Engineer: The target is a DUF4375 domain-containing protein from Eubacteriales.

Target sequence: MTYNAINELIASAESSGHENFWNYDGEIFMLFYDKFQYTPYADIPDTAFMYMEINNWQGMSVRCGVWQYYESGSFQKGKFERVISFLKTNGEKEMADIYACGIHDYANEKYQQNFDYPEEWFDETERVDKWISDYEKYIFKWMYDLIIAHKSDVLALGEA

Starting minibinder: SPRFRLDVRLAALSLEAALNDPDLDDDTRELIEEIKDFIEGLDDEDERVGYSDIADALGVDVDDVLDALDAVKEYHAKRGLPNAGLYVFQRGPR

The two are predicted to dock like this:
């Protein structure tokens, strides 16, 4: 994506404000994914990494139930720990605590034939789903604030 | 829904990325290509894609669909890559 295209996207999102960020969140996700889909996630910068993970966490909850986010992520070593660490370090203890509730050993080989996960795991992810639903505006503002606070880093991803 | 359209685009990108795996057998590679073509043809008004829906549409066993999608997950996990694109696929009865 060119610097000019990124600049137009971010400027439009910023001028629209956090309450309208749902109109831009998908395009900003695609900006990061197009840039980093072949980059080991350990090497992806914090802003892009955290944006993609929280956007997916929220999006999976709305579409499919958040348990699928945790199931898929269980194959990716160290991912959940990095999300939790960032959230705690940046004053988001409540979000970090609720995010942690859904983490389970979905990738364990014993479940890969029949997907017979323990029922209590779904009780926990249903609690996470409820929090995500109740805090929808908070999560979108959080994503907005993340992008705006690091706008120069996002623009630096563009090529001339 | 707008989120479904995003998830379809992400799934298509993740499926395409896995086709770069040199260790993929020919049958799995072909099935990944067919799954990609199927989801790219979905209506924007759809809200989910079931594994049985894919299997029925492609005339294959649902276990083959599961194996193909697991191969995509393993491609990304093995390389430590973001695997944002398989969220469109409904797994199991939940």
């Amino acid at each position: 994506m060119t610097y000019n295209a990124i600049n137009e996207l971010i400027a439009s999102a910023e001028s629209s404000g956090h309450e309208n960020f749902w109109n831009y969140d998908g395009e900003i996700f695609m900006l990061f994914y197009d840039k980093f889909q072949y980059t080991p996630y350990a090497d992806i910068p914090d802003t892009a990494f955290m944006y993609m993970e929280i956007n997916n966490w929220q999006g999976m909850s709305v579409r499919c139930g958040v348990w699928q986010y945790y199931e898929s992520g269980s194959f990716q070593k160290g991912k959940f720990e990095r999300v939790i660490s960032f959230l705690k370090t940046n004053g988001e203890k409540e979000m970090a605590d609720i995010y942690a509730c859904g983490i389970h050993d979905y990738a364990n080989e014993k479940y890969q034939q029949n997907f017979d996960y323990p029922e209590e795991w779904f009780d926990e992810t249903e609690r996470v789903d409820k929090w995500i639903s109740d805090y929808e505006k908070y999560i979108f503002k959080w994503m907005y604030d993340l992008i705006i606070a690091h706008k120069s880093d996002v623009l630096a991803l563009g090529e001339a | 829904s707008p989120r479904f359209r995003l998830d379809v685009r992400l799934a298509a990108l993740s499926l395409e990325a896995a086709l770069n795996d040199p260790d993929l057998d020919d049958d799995t590679r072909e099935l990944i290509e067919e799954i990609k073509d199927f989801i790219e043809g979905l209506d924007d008004e759809d809200e989910r894609v079931g594994y049985s829906d894919i299997a029925d549409a492609l005339g294959v066993d649902v276990d083959d669909v599961l194996d193909a999608l697991d191969a995509v997950k393993e491609y990304h996990a093995k390389r430590g890559l973001p695997n944002a694109g398989l969220y469109v696929f409904q797994r199991g009865p939940r």

Analyst: All structures here, and all judgments of whether binding rises, falls or holds, are computed rather than measured.

Engineer: What happens with binder arginine 3 to proline, in the first helix, plus leucine 81 to valine, in a loop?

Analyst: The pair is predicted to destabilize the complex. Arg3 hydrogen-bonds to the target's Asn55 and Asn56 and lies against Gly59 and Arg63; proline, with no hydrogen-bond donor, keeps none of this. The shorter Val81 retains the target's Tyr38, Thr39 and Gln76 but loses Pro40. Either substitution could be responsible.

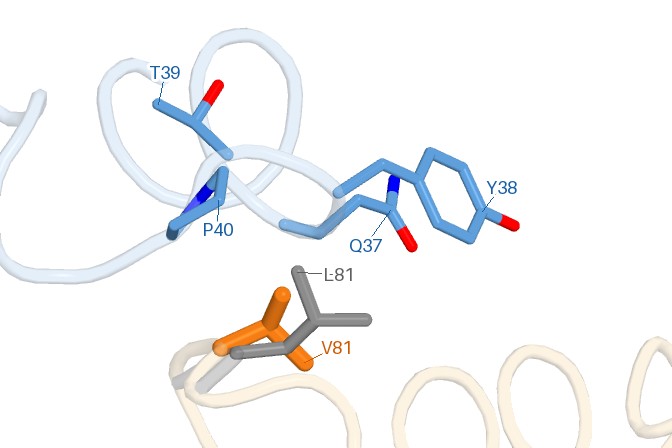
Leucine 81 to valine near target Tyr38, Thr39 and Pro40, with the old side chain gray, the new one orange and target residues blue. Each close-up shows one of several predicted models, with close polar atoms joined by dashes; the text goes by what most predictions agree on, which may be fewer bonds.

Engineer: And tyrosine 87 to glutamine with phenylalanine 89 to serine, both in the binder's final loop?

Analyst: This variant underperforms in silico. Tyr87 rests on the target's Asn56, Met60 and Ser72, whereas glutamine reaches Met60 and Cys64. Position 89 only grazes the target either way. Losing nonpolar surface may matter, but the two effects cannot be separated.

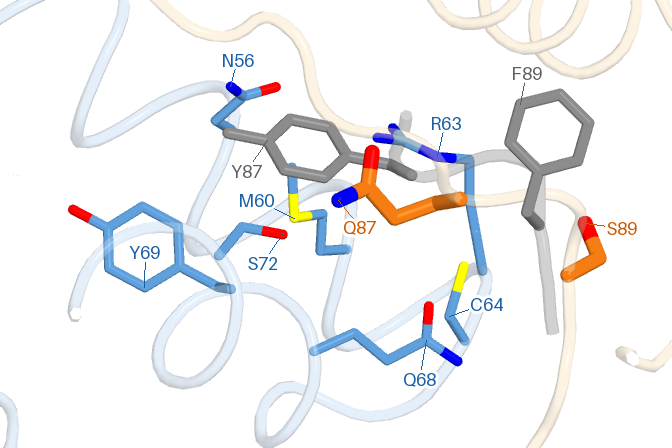
Tyrosine 87 to glutamine and phenylalanine 89 to serine, near target Asn56, Met60, Cys64 and Ser72.

Engineer: What about arginine 94 to methionine, at the binder's C-terminus?

Analyst: It is predicted to be tolerated, with no gain, so it is not kept. Arg94 pairs with the target's Glu126 and touches Trp67 and Phe122, while methionine finds no lasting partner. Those contacts seem dispensable, perhaps because chain ends are mobile.

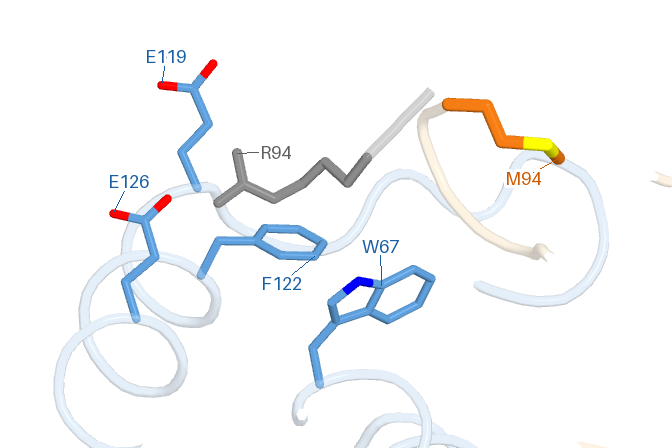
Arginine 94 to methionine, with target Trp67, Phe122 and Glu126.

Engineer: Does reversing a loop charge, arginine 48 to glutamate, matter?

Analyst: Predicted binding is about the same, and the parent sequence stays. Arg48 merely brushes the target's Arg63, and glutamate makes no persistent contact, so its charge apparently goes unused.

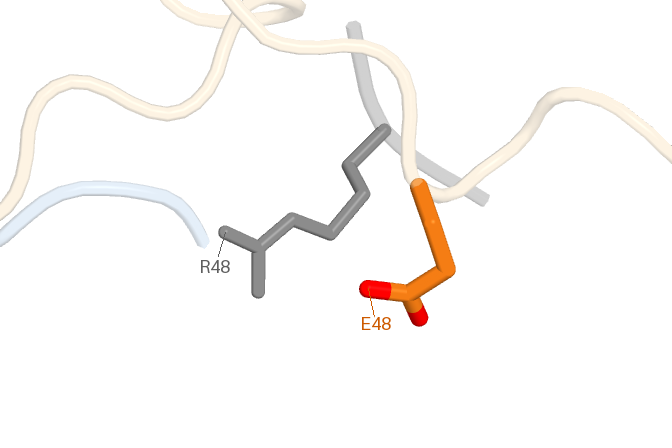
Arginine 48 to glutamate, with no target residue near enough to draw.

Engineer: In the first helix, how do aspartate 7 to glutamate and leucine 13 to alanine fare?

Analyst: Together they are predicted to be neutral, and are not carried forward. Glu7 preserves the aspartate's salt bridge to the target's Arg63, and Ala13 still touches the target's Tyr33, as leucine does. That continuity may explain the tolerance.

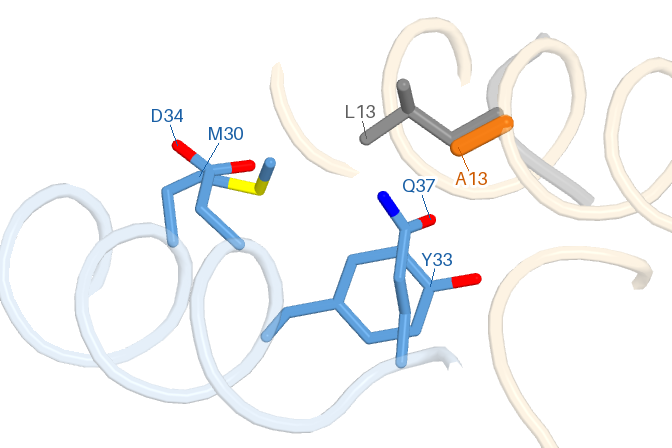
Leucine 13 to alanine, beside target Met30, Tyr33 and Gln37.

Engineer: Next, alanine 17 to tryptophan in that helix, with leucine 66 to isoleucine in the fourth?

Analyst: The predicted loss is large. In the parent sequence, Ala17 sits against the target's Tyr38 and Leu66 against its Phe115; the variant has no reliable modelled placement. Tryptophan might crowd Tyr38, or the beta-branched isoleucine might disturb its helix.

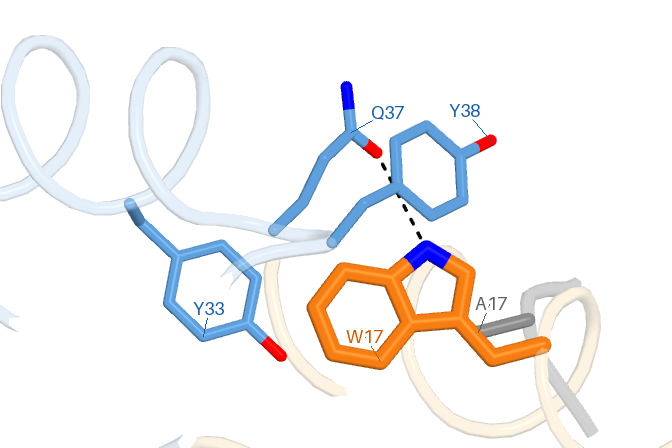
Alanine 17 to tryptophan, near target Tyr33, Gln37 and Tyr38.

Engineer: What does arginine 91 to histidine do in the final loop?

Analyst: It is predicted to stabilize the complex, and the variant becomes the parent sequence. Arg91 forms a salt bridge with the target's Glu71 and lies against Trp67 and Phe115, while histidine only skims Gln68. The contacts do not explain the gain.

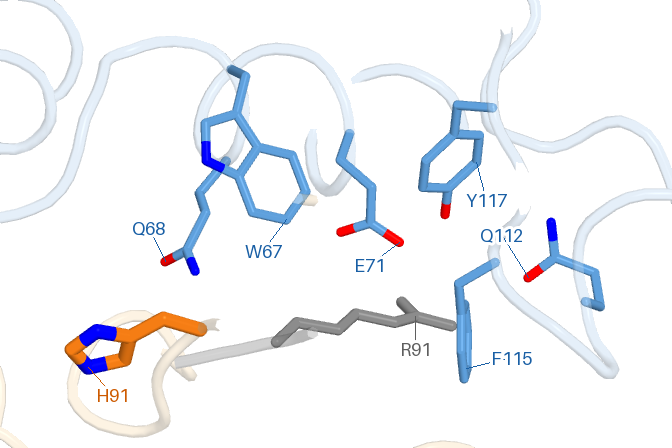
Arginine 91 to histidine, with target Trp67, Gln68, Glu71 and Phe115.

Engineer: With His91 in place, what about leucine 13 to phenylalanine and alanine 17 to arginine?

Analyst: That is expected to be a much weaker binder. The original residues meet the target's Tyr33 and Tyr38, respectively, but the variant cannot be placed with confidence. Both variants that enlarge Ala17 fare badly, hinting at limited room, though each carries another substitution.

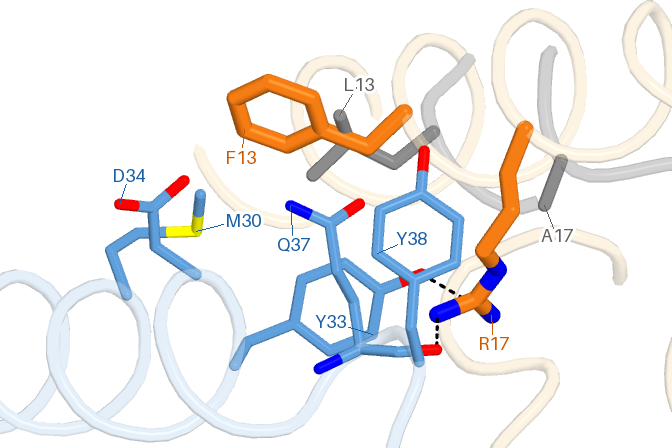
Leucine 13 to phenylalanine and alanine 17 to arginine, near target Tyr33, Gln37 and Tyr38.

Engineer: And arginine 9 to leucine, in the first helix, with leucine 81 to lysine?

Analyst: This pair is predicted to be severely damaging. Arg9 leans on the target's Met30, and Leu81 on its Tyr38 and Thr39. No dependable binding arrangement emerges for the variant. A charge may suit leucine's niche poorly, but its share of the loss is unknown.

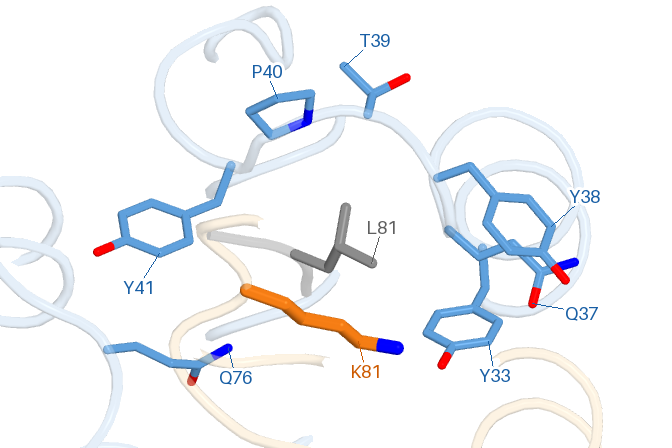
Leucine 81 to lysine, among target Tyr38, Thr39, Pro40 and Gln76.

Engineer: How does arginine 3 to glutamine do alone?

Analyst: It underperforms badly in silico. Glutamine still touches the target's Arg63 but gives up the hydrogen bonds to Asn55 and Asn56. The binder's Phe4, Glu47 and Tyr87 also lose contacts with Arg63. Arginine's reach and multiple donors probably anchor this end, consistent with the proline variant.

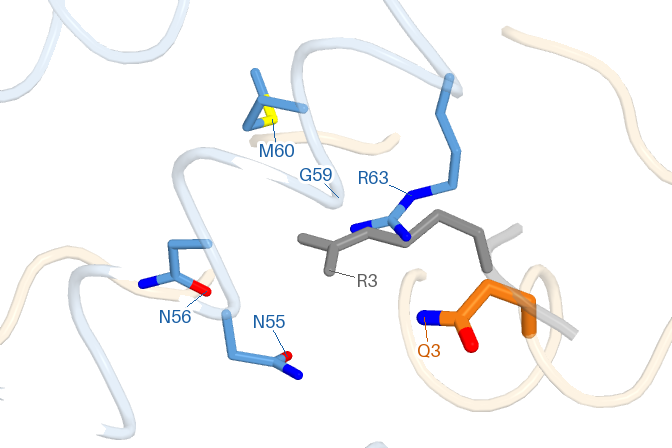
Arginine 3 to glutamine, with target Asn55, Asn56, Gly59 and Arg63.

Engineer: What about arginine 79 to isoleucine, in the fourth helix?

Analyst: It is predicted to destabilize the complex greatly, leaving no trustworthy placement. Arg79 hardly reaches the target's Pro40, so direct contacts offer little explanation. Isoleucine might distort the helix end leading into the binder's Gly80 and Leu81.

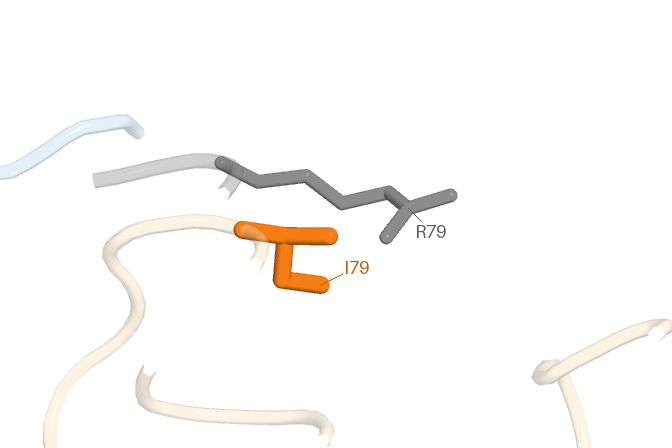
Arginine 79 to isoleucine, with no target residue within drawing range.

Engineer: And alanine 84 to tyrosine, in the final loop?

Analyst: That brings a predicted gain and joins the parent sequence. Ala84 has no stable contact at this stage. Tyrosine nestles among the target's Phe29, Tyr33, Met52, Glu53 and Asn56, and hydrogen-bonds to Glu53. Its ring appears to fill a largely nonpolar pocket while its hydroxyl suits the polar side.

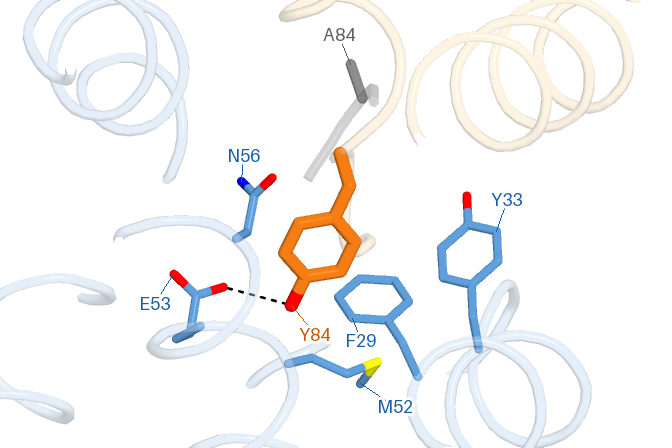
Alanine 84 to tyrosine, among target Phe29, Tyr33, Met52, Glu53 and Asn56.

Engineer: How about the binder's serine 52 to glutamate, in the third helix, with asparagine 83 to leucine in the final loop?

Analyst: The pair is predicted to be advantageous, and both are carried forward. Position 52 stays off the interface. Asn83 lightly touches the target's Ser72 and Gln76, and leucine only Gln76. Contacts do not account for the gain, and neither substitution can be credited alone.

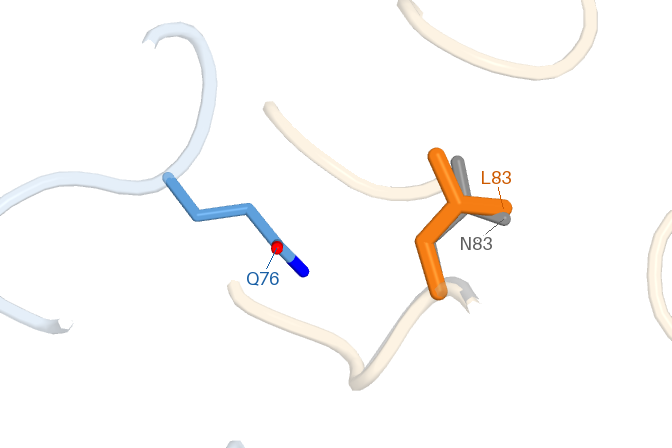
Asparagine 83 to leucine, beside target Gln76.

Engineer: What happens with tyrosine 87 to valine?

Analyst: It is predicted to be tolerated, so the parent sequence is unchanged. Valine keeps the target's Met60, trades Ser72 for Cys64 and Gln68, and adds a backbone hydrogen bond to Arg63. An aromatic ring seems unnecessary; given the glutamine variant, nonpolar character may matter more.

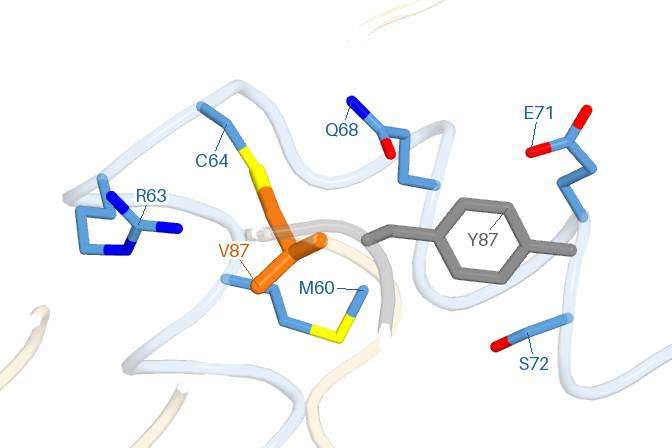
Tyrosine 87 to valine, near target Met60, Arg63, Cys64, Gln68 and Ser72.

Engineer: And tyrosine 84 to alanine?

Analyst: The reversal is expected to be a far weaker binder. Alanine touches the target's Phe29 and Tyr33 but loses Met52, Asn56 and the hydrogen bond to Glu53. This supports the inference that filling the pocket matters, and Tyr84 stays.

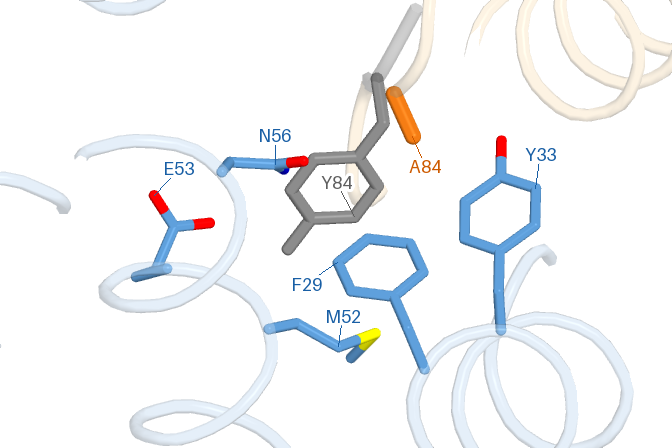
Tyrosine 84 to alanine, with target Phe29, Tyr33, Met52, Glu53 and Asn56.

Engineer: Which design is best overall?

Analyst: The one carrying Glu52, Leu83, Tyr84 and His91. It far outperforms the start in silico, with a confidently predicted interface.

Final sequence: SPRFRLDVRLAALSLEAALNDPDLDDDTRELIEEIKDFIEGLDDEDERVGYEDIADALGVDVDDVLDALDAVKEYHAKRGLPLYGLYVFQHGPR

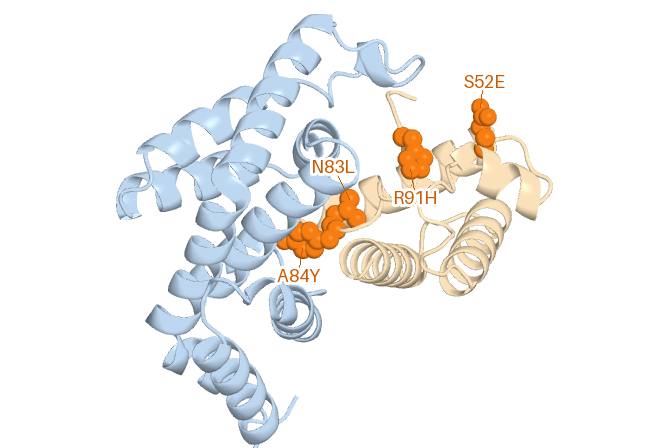
The final complex, with the target pale blue, the binder pale orange and side chains that differ from the start as orange spheres.

Engineer: So what does this target want from a binder?

Analyst: The predictions favor arginine at binder position 3, hydrogen-bonding to the target's Asn55 and Asn56, and tyrosine at 84, filling the pocket between its Phe29, Tyr33 and Glu53. Around these anchors, the binder's Leu6, Leu10 and Leu13 cover the target's Met30 and Tyr33, Leu81 meets its Tyr38 to Pro40 loop, and tyrosine or valine at 87 covers its Met60.

They favor histidine over arginine at binder position 91, and Glu52 with Leu83 as a pair, while the salt bridges from 91 and 94 look dispensable. They argue against proline or glutamine at 3, alanine at 84 and isoleucine at 79. Less certainly, since the evidence comes from paired substitutions, they disfavor bulk at 17 and valine or lysine at 81.